Tuning a nanobody against an XRE family transcriptional regulator

The starting design is a nanobody that sits against a mostly helical surface of its target, an XRE family transcriptional regulator.

Target sequence: MLPKKGKKLHLDEEDVAFAMMIAEALDTDLGRTHQGVKTAMRWTGASERSVKHWFAGSHAPRGRHLVALMRNSNPVLTRILVAAGRRDVLLALEVATLRSRLEAMLALLDQFSIDGAHDPARREA

Starting nanobody: QVQLVESGGGLVQAGGSLRLSCAASGFTVSDYAMGWYRQAPGKQRELVAAIFTSGNTNYADFVKGRFTISRGNAKNTVYLQMNSLSVEDTAVYYCATYILTIESGSLKLYWGQGTQVTVSS

This is the structural model for those sequences.
Amino acid sequence: MLPKKGKKLHLDEEDVAFAMMIAEALDTDLGRTHQGVKTAMRWTGASERSVKHWFAGSHAPRGRHLVALMRNSNPVLTRILVAAGRRDVLLALEVATLRSRLEAMLALLDQFSIDGAHDPARREA
Amino acid sequence: QVQLVESGGGLVQAGGSLRLSCAASGFTVSDYAMGWYRQAPGKQRELVAAIFTSGNTNYADFVKGRFTISRGNAKNTVYLQMNSLSVEDTAVYYCATYILTIESGSLKLYWGQGTQVTVSS
């Protein structure tokens, strides 16, 4: 969290802010329960000590642990995309999800409307 | 413009109490995680307590149940109630938050100027 010992530095504010951002994302997704810690351990393969430090905001996950969190936690992924300046990617994913849900709803409605014809694969053509 | 202003520090006898305040402007304290940190002479700045947007809190091990972080949303202020103070608690106390800006995609930590807490025996 703090800068390297033995040196009066302007704190690396991005490193501290990153640790806090990830801690907030984990809190949002998993809460601060023992089960949340075990879940993050399962997702990442990291030690309990490391995961507890992530939840505390004292250390940030790095490397493949961060990738594993992004794979498994939408709050983590979302905040990383915003921090990377890629809100465009986040919006595109949300639009794609909405489109998929709308298509599923239309398929359901078509099933009720043309149940006797029973050709649901044709509804998208 | 993001600003954080700490107040409430001072001289207190061991066993006493202080309440620190961190008045925020330029953002809403309930929208971001907020933290209190401290720095004693010759030591590195260390996390004391954090409060997350959910209201969940985290405390450093040395707090030992003596401090409580909270926020007053009506005054856009974060508090640190410090009880049972000892000489080892003597430090400059800072509040901090991170801000993620859309324009630059930058992740930036903001600190206040700090407030001195001195505990006499």
């Amino acid at each position: 969290m703090l800068p390297k010992k033995g040196k009066k530095l302007h704190l690396d504010e991005e490193d501290v802010a990153f640790a806090m951002m990830i801690a907030e994302a984990l809190d949002t997704d998993l809460g601060r329960t023992h089960q949340g810690v075990k879940t993050a351990m399962r997702w990442t393969g990291a030690s309990e000590r490391s995961v507890k430090h992530w939840f505390a905001g004292s250390h940030a996950p790095r490397g493949r642990h961060l990738v594993a969190l992004m794979r498994n936690s939408n709050p983590v992924l979302t905040r990383i995309l915003v921090a990377a300046g890629r809100r465009d990617v986040l919006l595109a994913l949300e639009v794609a999800t909405l489109r998929s849900r709308l298509e599923a709803m239309l398929a359901l409605l078509d099933q009720f409307s043309i149940d006797g014809a029973h050709d649901p694969a044709r509804r998208e053509a | 413009q993001v600003q954080l202003v700490e107040s409430g520090g001072g001289l207190v006898q061991a066993g006493g109490s202080l309440r620190l305040s961190c008045a925020a402007s330029g953002f809403t304290v309930s929208d971001y995680a907020m933290g209190w940190y401290r720095q004693a002479p010759g030591k590195q700045r260390e996390l004391v307590a954090a409060i997350f947007t959910s209201g969940n809190t985290n405390y450093a091990d040395f707090v030992k149940g003596r401090f409580t972080i909270s926020r007053g949303n009506a005054k856009n202020t974060v508090y640190l109630q410090m009880n049972s103070l000892s000489v080892e608690d003597t430090a400059v106390y800072y509040c901090a938050t991170y801000i993620l800006t859309i324009e630059s995609g930058s992740l930036k930590l903001y600190w206040g100027q700090g407030t001195q807490v001195t505990v006499s025996s």

Residues are numbered sequentially along each chain, not by an antibody scheme. The nanobody's CDR2 loop meets a polar patch around target Glu24, Asp27 and Arg32, while CDR3 covers a more hydrophobic one that includes target Ala17, Met20, Met21 and Val82. All structures and outcomes here are computed predictions, and none has been checked by experiment.

The first design carries L100I/L109F in CDR3, where Leu100 rests on target Val82 and Ala83, and Leu109 on target Glu13 and Val16. It scores about level with the start, which remains the running best. Ile100 keeps the same partners and Phe109 adds target Ala17, so the extra hydrophobic bulk seems to bring little.

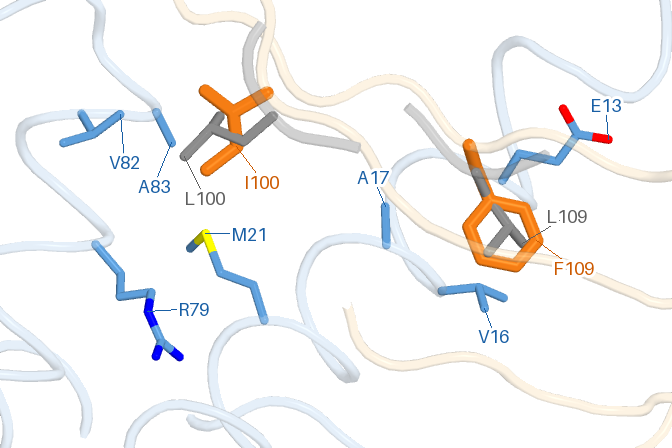
L100I/L109F near target Glu13, Val16, Ala17, Val82 and Ala83, with old side chains gray, new ones orange and target residues blue. These views use one predicted model apiece and draw its polar contacts as dashes; some don't hold up in repeat predictions, and the text doesn't count them.

N58F replaces a CDR2 asparagine that hydrogen-bonds to target Arg32 and the backbone of Ala56. Predicted affinity falls. The phenylalanine touches only Ala56, which in this setting probably fails to repay the lost hydrogen bonds.

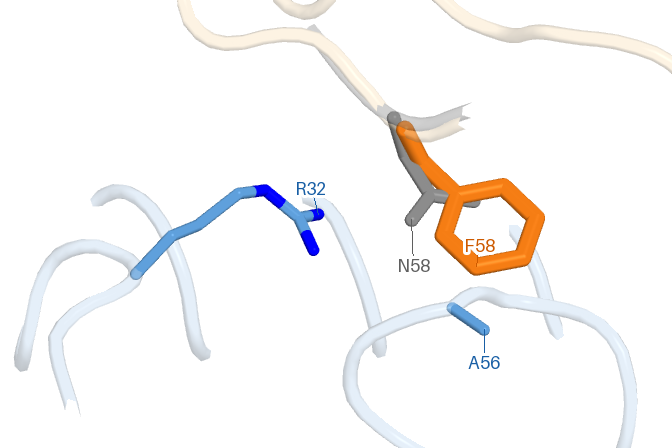
N58F beside target Arg32 and Ala56.

F52R changes a CDR2 ring that lies against target Ala23, Glu24, Asp27 and Arg32. This design scores above the start and becomes the running best. Arg52 leaves Arg32, keeps the other contacts and hydrogen-bonds to the backbone of target Phe55 and Ala56. A long, positive hydrogen-bond donor plausibly suits this acidic patch, even though binder Asn58 loses its bond to target Arg32 and binder Leu107 leaves target Phe18.

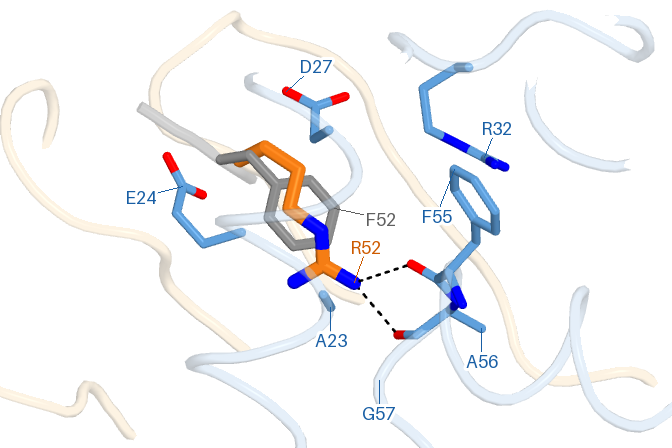
F52R among target Ala23, Glu24, Asp27, Arg32, Phe55 and Ala56.

On that background comes N58F/L109A. Binder Asn58 now touches just target Ala56, while Leu109 touches target Glu13, Val16 and Ala17. Predicted affinity rises, and both mutations are carried forward. Phe58 lies against target Arg32, Phe55 and Ala56, and Ala109 keeps only Ala17. Binder Tyr98, Leu100 and Leu107 gain target Glu24, Arg79 and Phe18, respectively. The ring may fit better with no Asn58 hydrogen bonds left to sacrifice, or the small alanine may let CDR3 settle. Either way, a mutation that hurts in one setting can belong to an improvement in another.

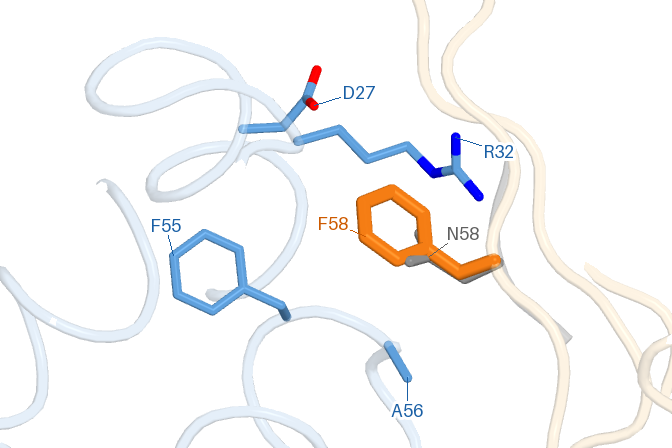
N58F with target Asp27, Arg32, Phe55 and Ala56.

T53N/N56R alters the polar part of CDR2. Thr53 packs against target Glu24 and bonds to it through backbone and side chain, while Asn56 bonds to target Asp27 and touches Arg32. The design scores far below the running best. Arg56 forms a salt bridge with Asp27 but leaves Arg32, and Asn53 still bonds to Glu24 but loses the backbone bond and packing. The new charge pair apparently cannot offset the disturbed fit, though either mutation could be responsible.

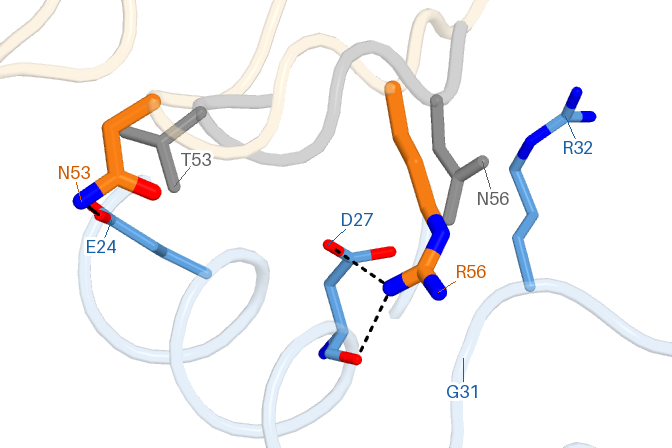
T53N/N56R facing target Glu24, Asp27, Gly31 and Arg32.

R52E/T101A reverses the charge of the arginine beside target Glu24 and Asp27 and trims a CDR3 threonine that grazes target Val82. Predicted affinity is far lower, and no reliable binding arrangement emerges. Repulsion between binder Glu52 and the acidic patch is a likely cause, although T101A is not tested alone.

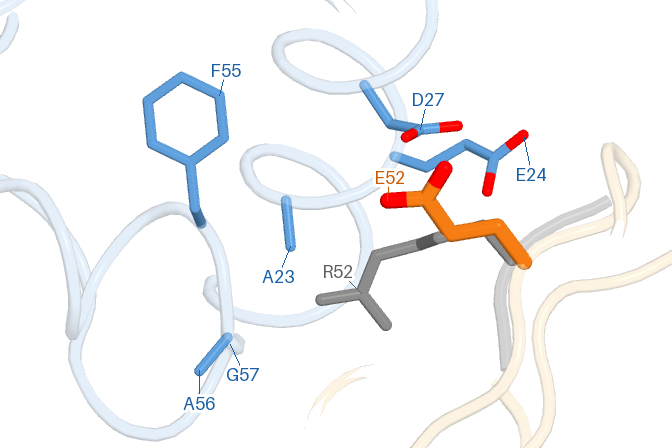
R52E laid onto the earlier design's pose, near target Glu24, Asp27, Phe55 and Ala56.

L107I swaps a leucine lying on target Ala17, Phe18 and Met21 for its isomer. The result scores below the running best. Isoleucine touches the same residues, so the contacts do not explain the drop; branching closer to the backbone may fit less comfortably.

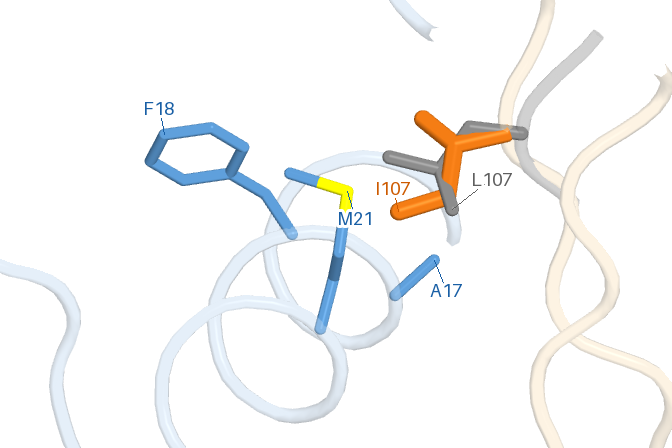
L107I against target Ala17, Phe18 and Met21.

With R52H, the residue replaced is again the arginine that spans target Ala23, Glu24 and Asp27 and bonds to the Phe55 and Ala56 backbone. Predicted affinity is lower. His52 keeps the packing and bonds to Glu24, but it appears too short to reach that backbone, and histidine is usually uncharged. Binder Ala109 also loses target Ala17.

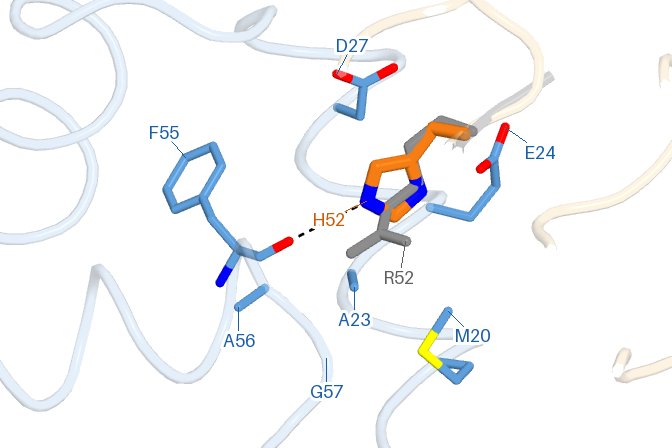
R52H with target Ala23, Glu24, Asp27, Phe55 and Ala56.

R52L/L100W exchanges the same arginine together with the leucine touching target Arg79, Val82 and Ala83. Predicted affinity falls sharply, and the nanobody cannot be placed with confidence. Leucine cannot make arginine's side-chain hydrogen bonds, and tryptophan may be too bulky for its site, but these effects cannot be separated here.

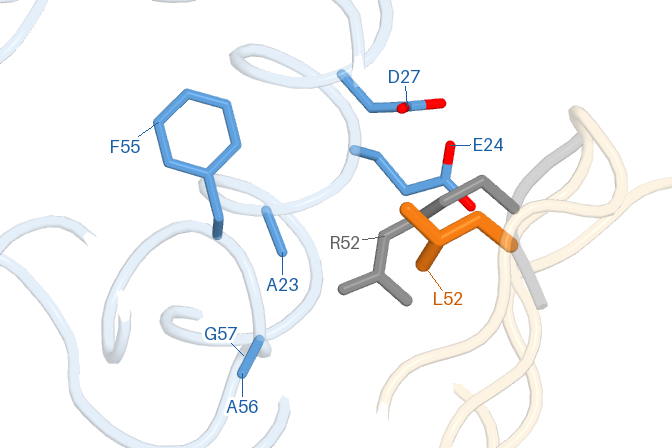
R52L near target Ala23, Glu24, Asp27, Phe55 and Ala56.

In T53H/F58L, the old threonine bonds to target Glu24 and the old phenylalanine covers target Arg32, Phe55 and Ala56. This pair scores far below the running best and yields no dependable model of the complex. Both designs that replace binder Thr53 fare badly, suggesting that its small polar side chain matters, though each includes another mutation.

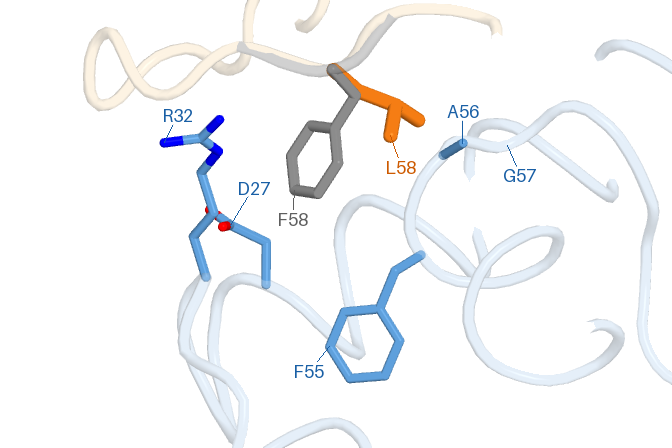
F58L laid onto the earlier design's pose, beside target Arg32, Phe55 and Ala56.

R52L/F58N changes the binder arginine and phenylalanine that both contact target Phe55 and Ala56. Predicted affinity is about the same, and the running best stands. Leu52 touches only target Asp27, while Asn58 bonds to target Arg32 and the Phe55 backbone and touches Ala56. Packing shifts elsewhere too, with binder Tyr98 trading target Met21 and Glu24 for Val16. Asn58 may take over the backbone bonding from Arg52, which would make these positions interdependent.

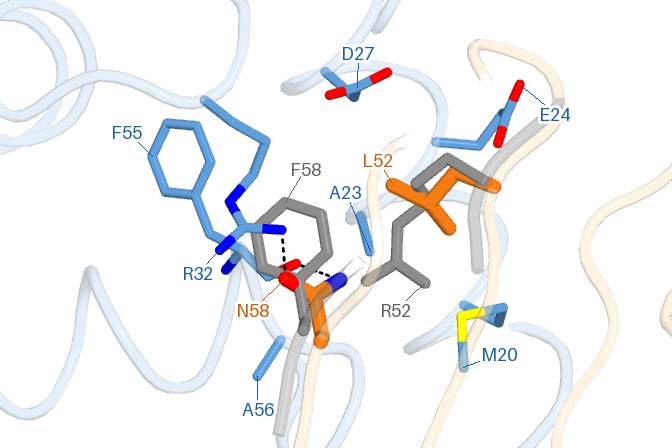
R52L/F58N among target Asp27, Arg32, Phe55 and Ala56.

M34F/T101N involves Met34 in CDR1, which only brushes target Met20, and Thr101, just within reach of target Val82. Predicted affinity is higher, making this the running best. Phe34 and Asn101 remain just as marginal, so the contacts offer no explanation. An effect on loop shape from either mutation is possible.

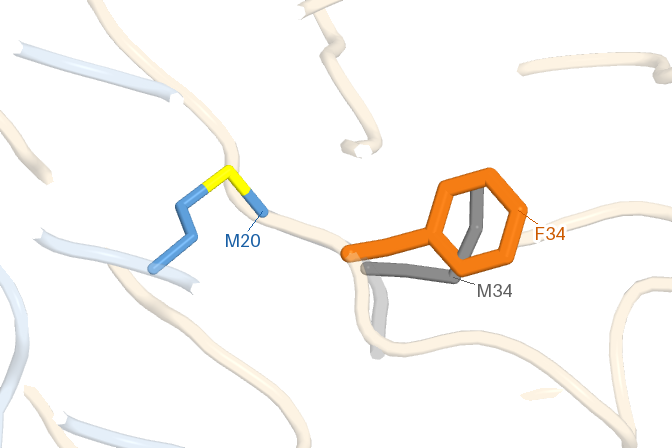
M34F near target Met20.

S54R/G105D replaces a serine hydrogen-bonded to target Asp27 and a glycine that skims target Val82 and Ala83. It scores below the running best. Arg54 bonds to the backbone of target Asp27 and Thr28, Asp105 touches target Gly85, and binder Thr53 loses its packing on target Glu24. The larger residues may gain their contacts at the expense of the existing fit.

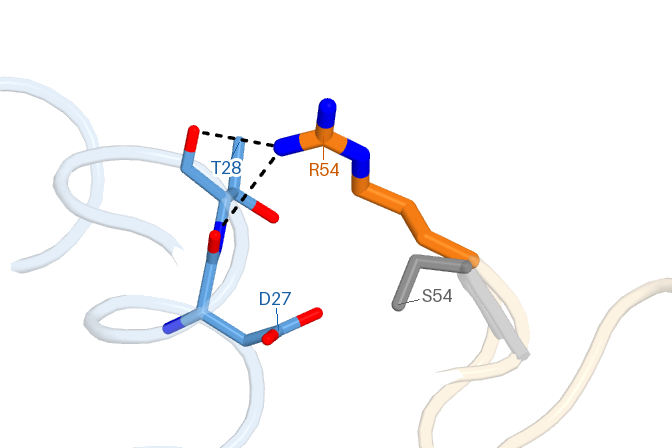
S54R beside target Asp27 and Thr28.

Next is Y98K/L107I. Binder Tyr98 spreads over target Ala17, Met20, Met21 and Glu24, and Leu107 over Ala17, Phe18 and Met21. Predicted affinity falls steeply, leaving the binding arrangement uncertain. Since L107I alone costs less on an earlier background, putting a charged lysine on this hydrophobic surface probably adds much of the damage.

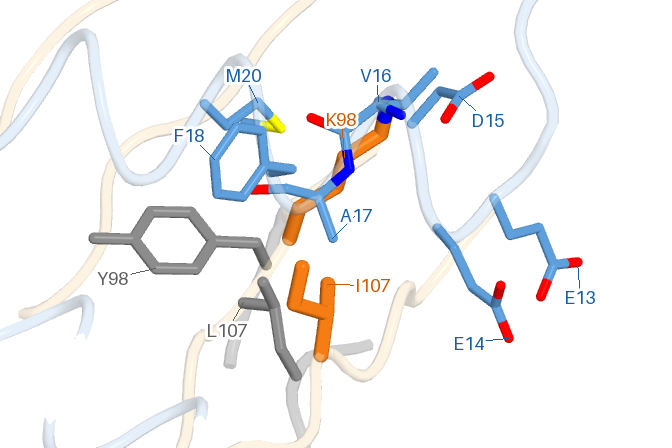
Y98K/L107I laid onto the earlier design's pose, near target Val16, Ala17, Phe18 and Met20.

I102D puts an acid in place of the isoleucine resting on target Arg87. Predicted affinity hardly moves, and the mutation is not kept. Asp102 has only glancing contact with target Val82 and Arg87, with no salt bridge, so the original packing seems to contribute little.

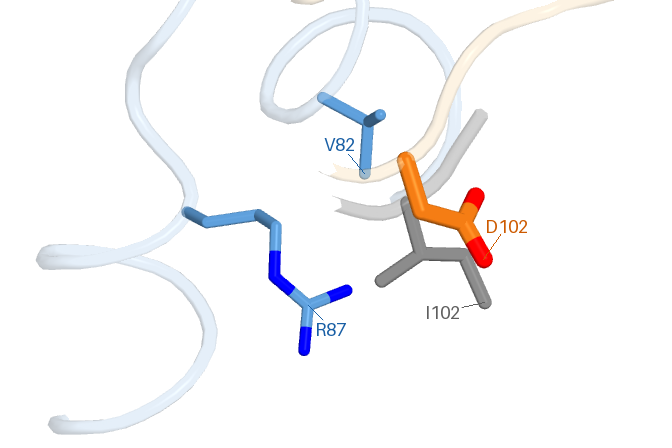
I102D near target Val82 and Arg87.

N56H changes the asparagine that bonds to target Asp27 and lies against Arg32. The design scores on a par with the running best, which is retained. His56 preserves those contacts and adds target Gly31, suggesting that either polar side chain can do the job.

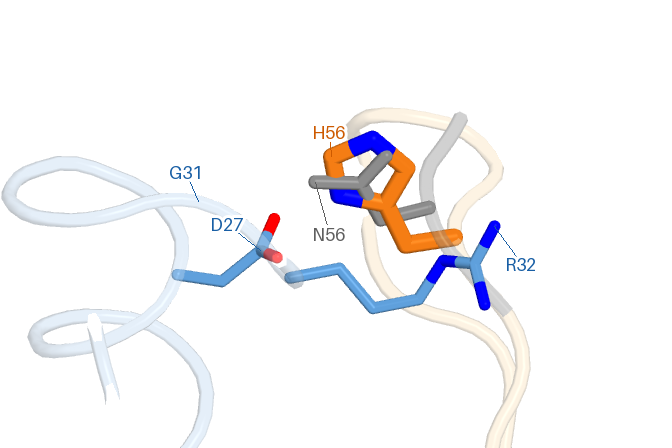
N56H with target Asp27, Gly31 and Arg32.

Y98V/L107S shrinks the tyrosine and leucine that share target Ala17 and Met21. Predicted affinity is lower. Val98 retains only target Ala17 and Met20, Ser107 scarcely reaches the surface, and binder Leu100 and Ala109 lose contacts too. The smaller side chains probably leave this helix poorly covered.

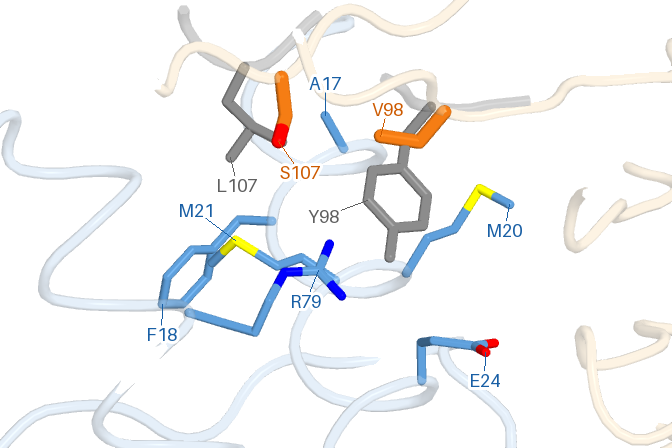
Y98V/L107S over target Ala17, Phe18, Met20, Met21 and Glu24.

L100V/G105R alters the leucine on target Arg79, Val82 and Ala83 and the glycine at the fringe of that patch. This design scores below the running best. Val100 keeps only Val82, Arg105 touches target Gly85 and bonds to its backbone, and binder Tyr98 loses target Glu24. The added bond seems not to compensate for the thinner packing.

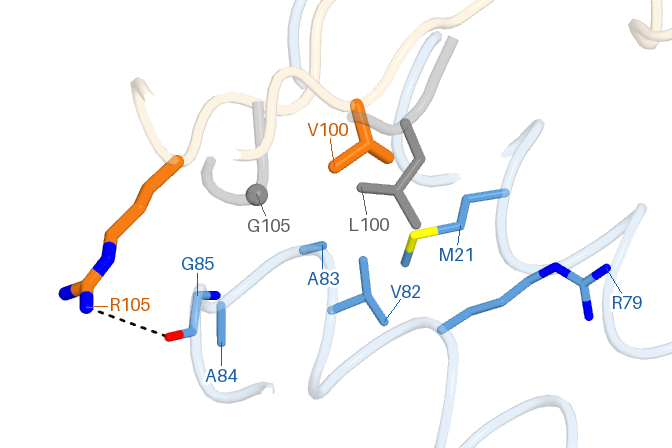
L100V/G105R beside target Arg79, Val82, Ala83 and Gly85.

The best design overall is therefore M34F/F52R/N58F/T101N/L109A. It scores far above the start, and its interface is predicted with confidence.

Final nanobody: QVQLVESGGGLVQAGGSLRLSCAASGFTVSDYAFGWYRQAPGKQRELVAAIRTSGNTFYADFVKGRFTISRGNAKNTVYLQMNSLSVEDTAVYYCATYILNIESGSLKAYWGQGTQVTVSS

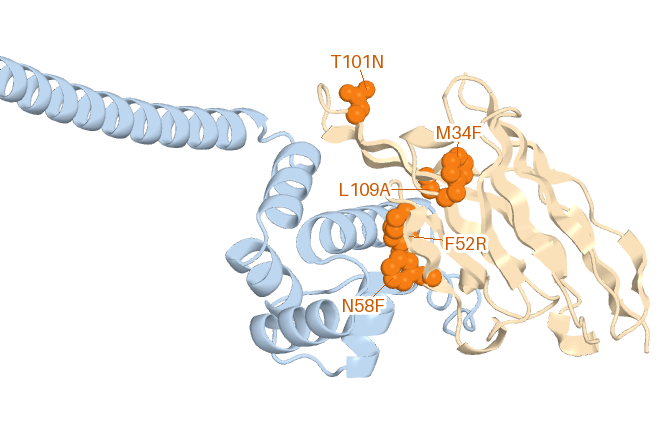
The whole final complex, with the target pale blue, the binder pale orange and side chains that differ from the start as orange spheres.

Against the target's acidic patch, the predictions favor hydrogen-bond donors in CDR2: Thr53 for target Glu24, and Ser54 with asparagine or histidine at 56 for target Asp27. Binder positions 52 and 58 are best chosen together. Arg52 bonds to the backbone of target Phe55 and Ala56 while Phe58 packs alongside, although Leu52 with Asn58 scores similarly.

On the hydrophobic helices, the predictions favor substantial, largely nonpolar side chains in CDR3: Tyr98 and Leu107 over target Ala17 and Met21, and leucine or isoleucine at 100 against target Val82 and Ala83. Alanine suffices at binder position 109, with framework Tyr37 and Trp111 covering nearby target Val16. Binder position 102 tolerates aspartate, and Phe34 with Asn101 is favored for reasons the contacts do not reveal.

The changes to avoid, mostly judged from paired mutations, are an acid at binder position 52, replacement of Thr53, arginine at 54 or 56, a charged or small residue at 98, tryptophan or valine at 100, and a reshaped or shortened side chain at 107. A new salt bridge or hydrogen bond does not guarantee higher predicted affinity when it displaces contacts that already fit.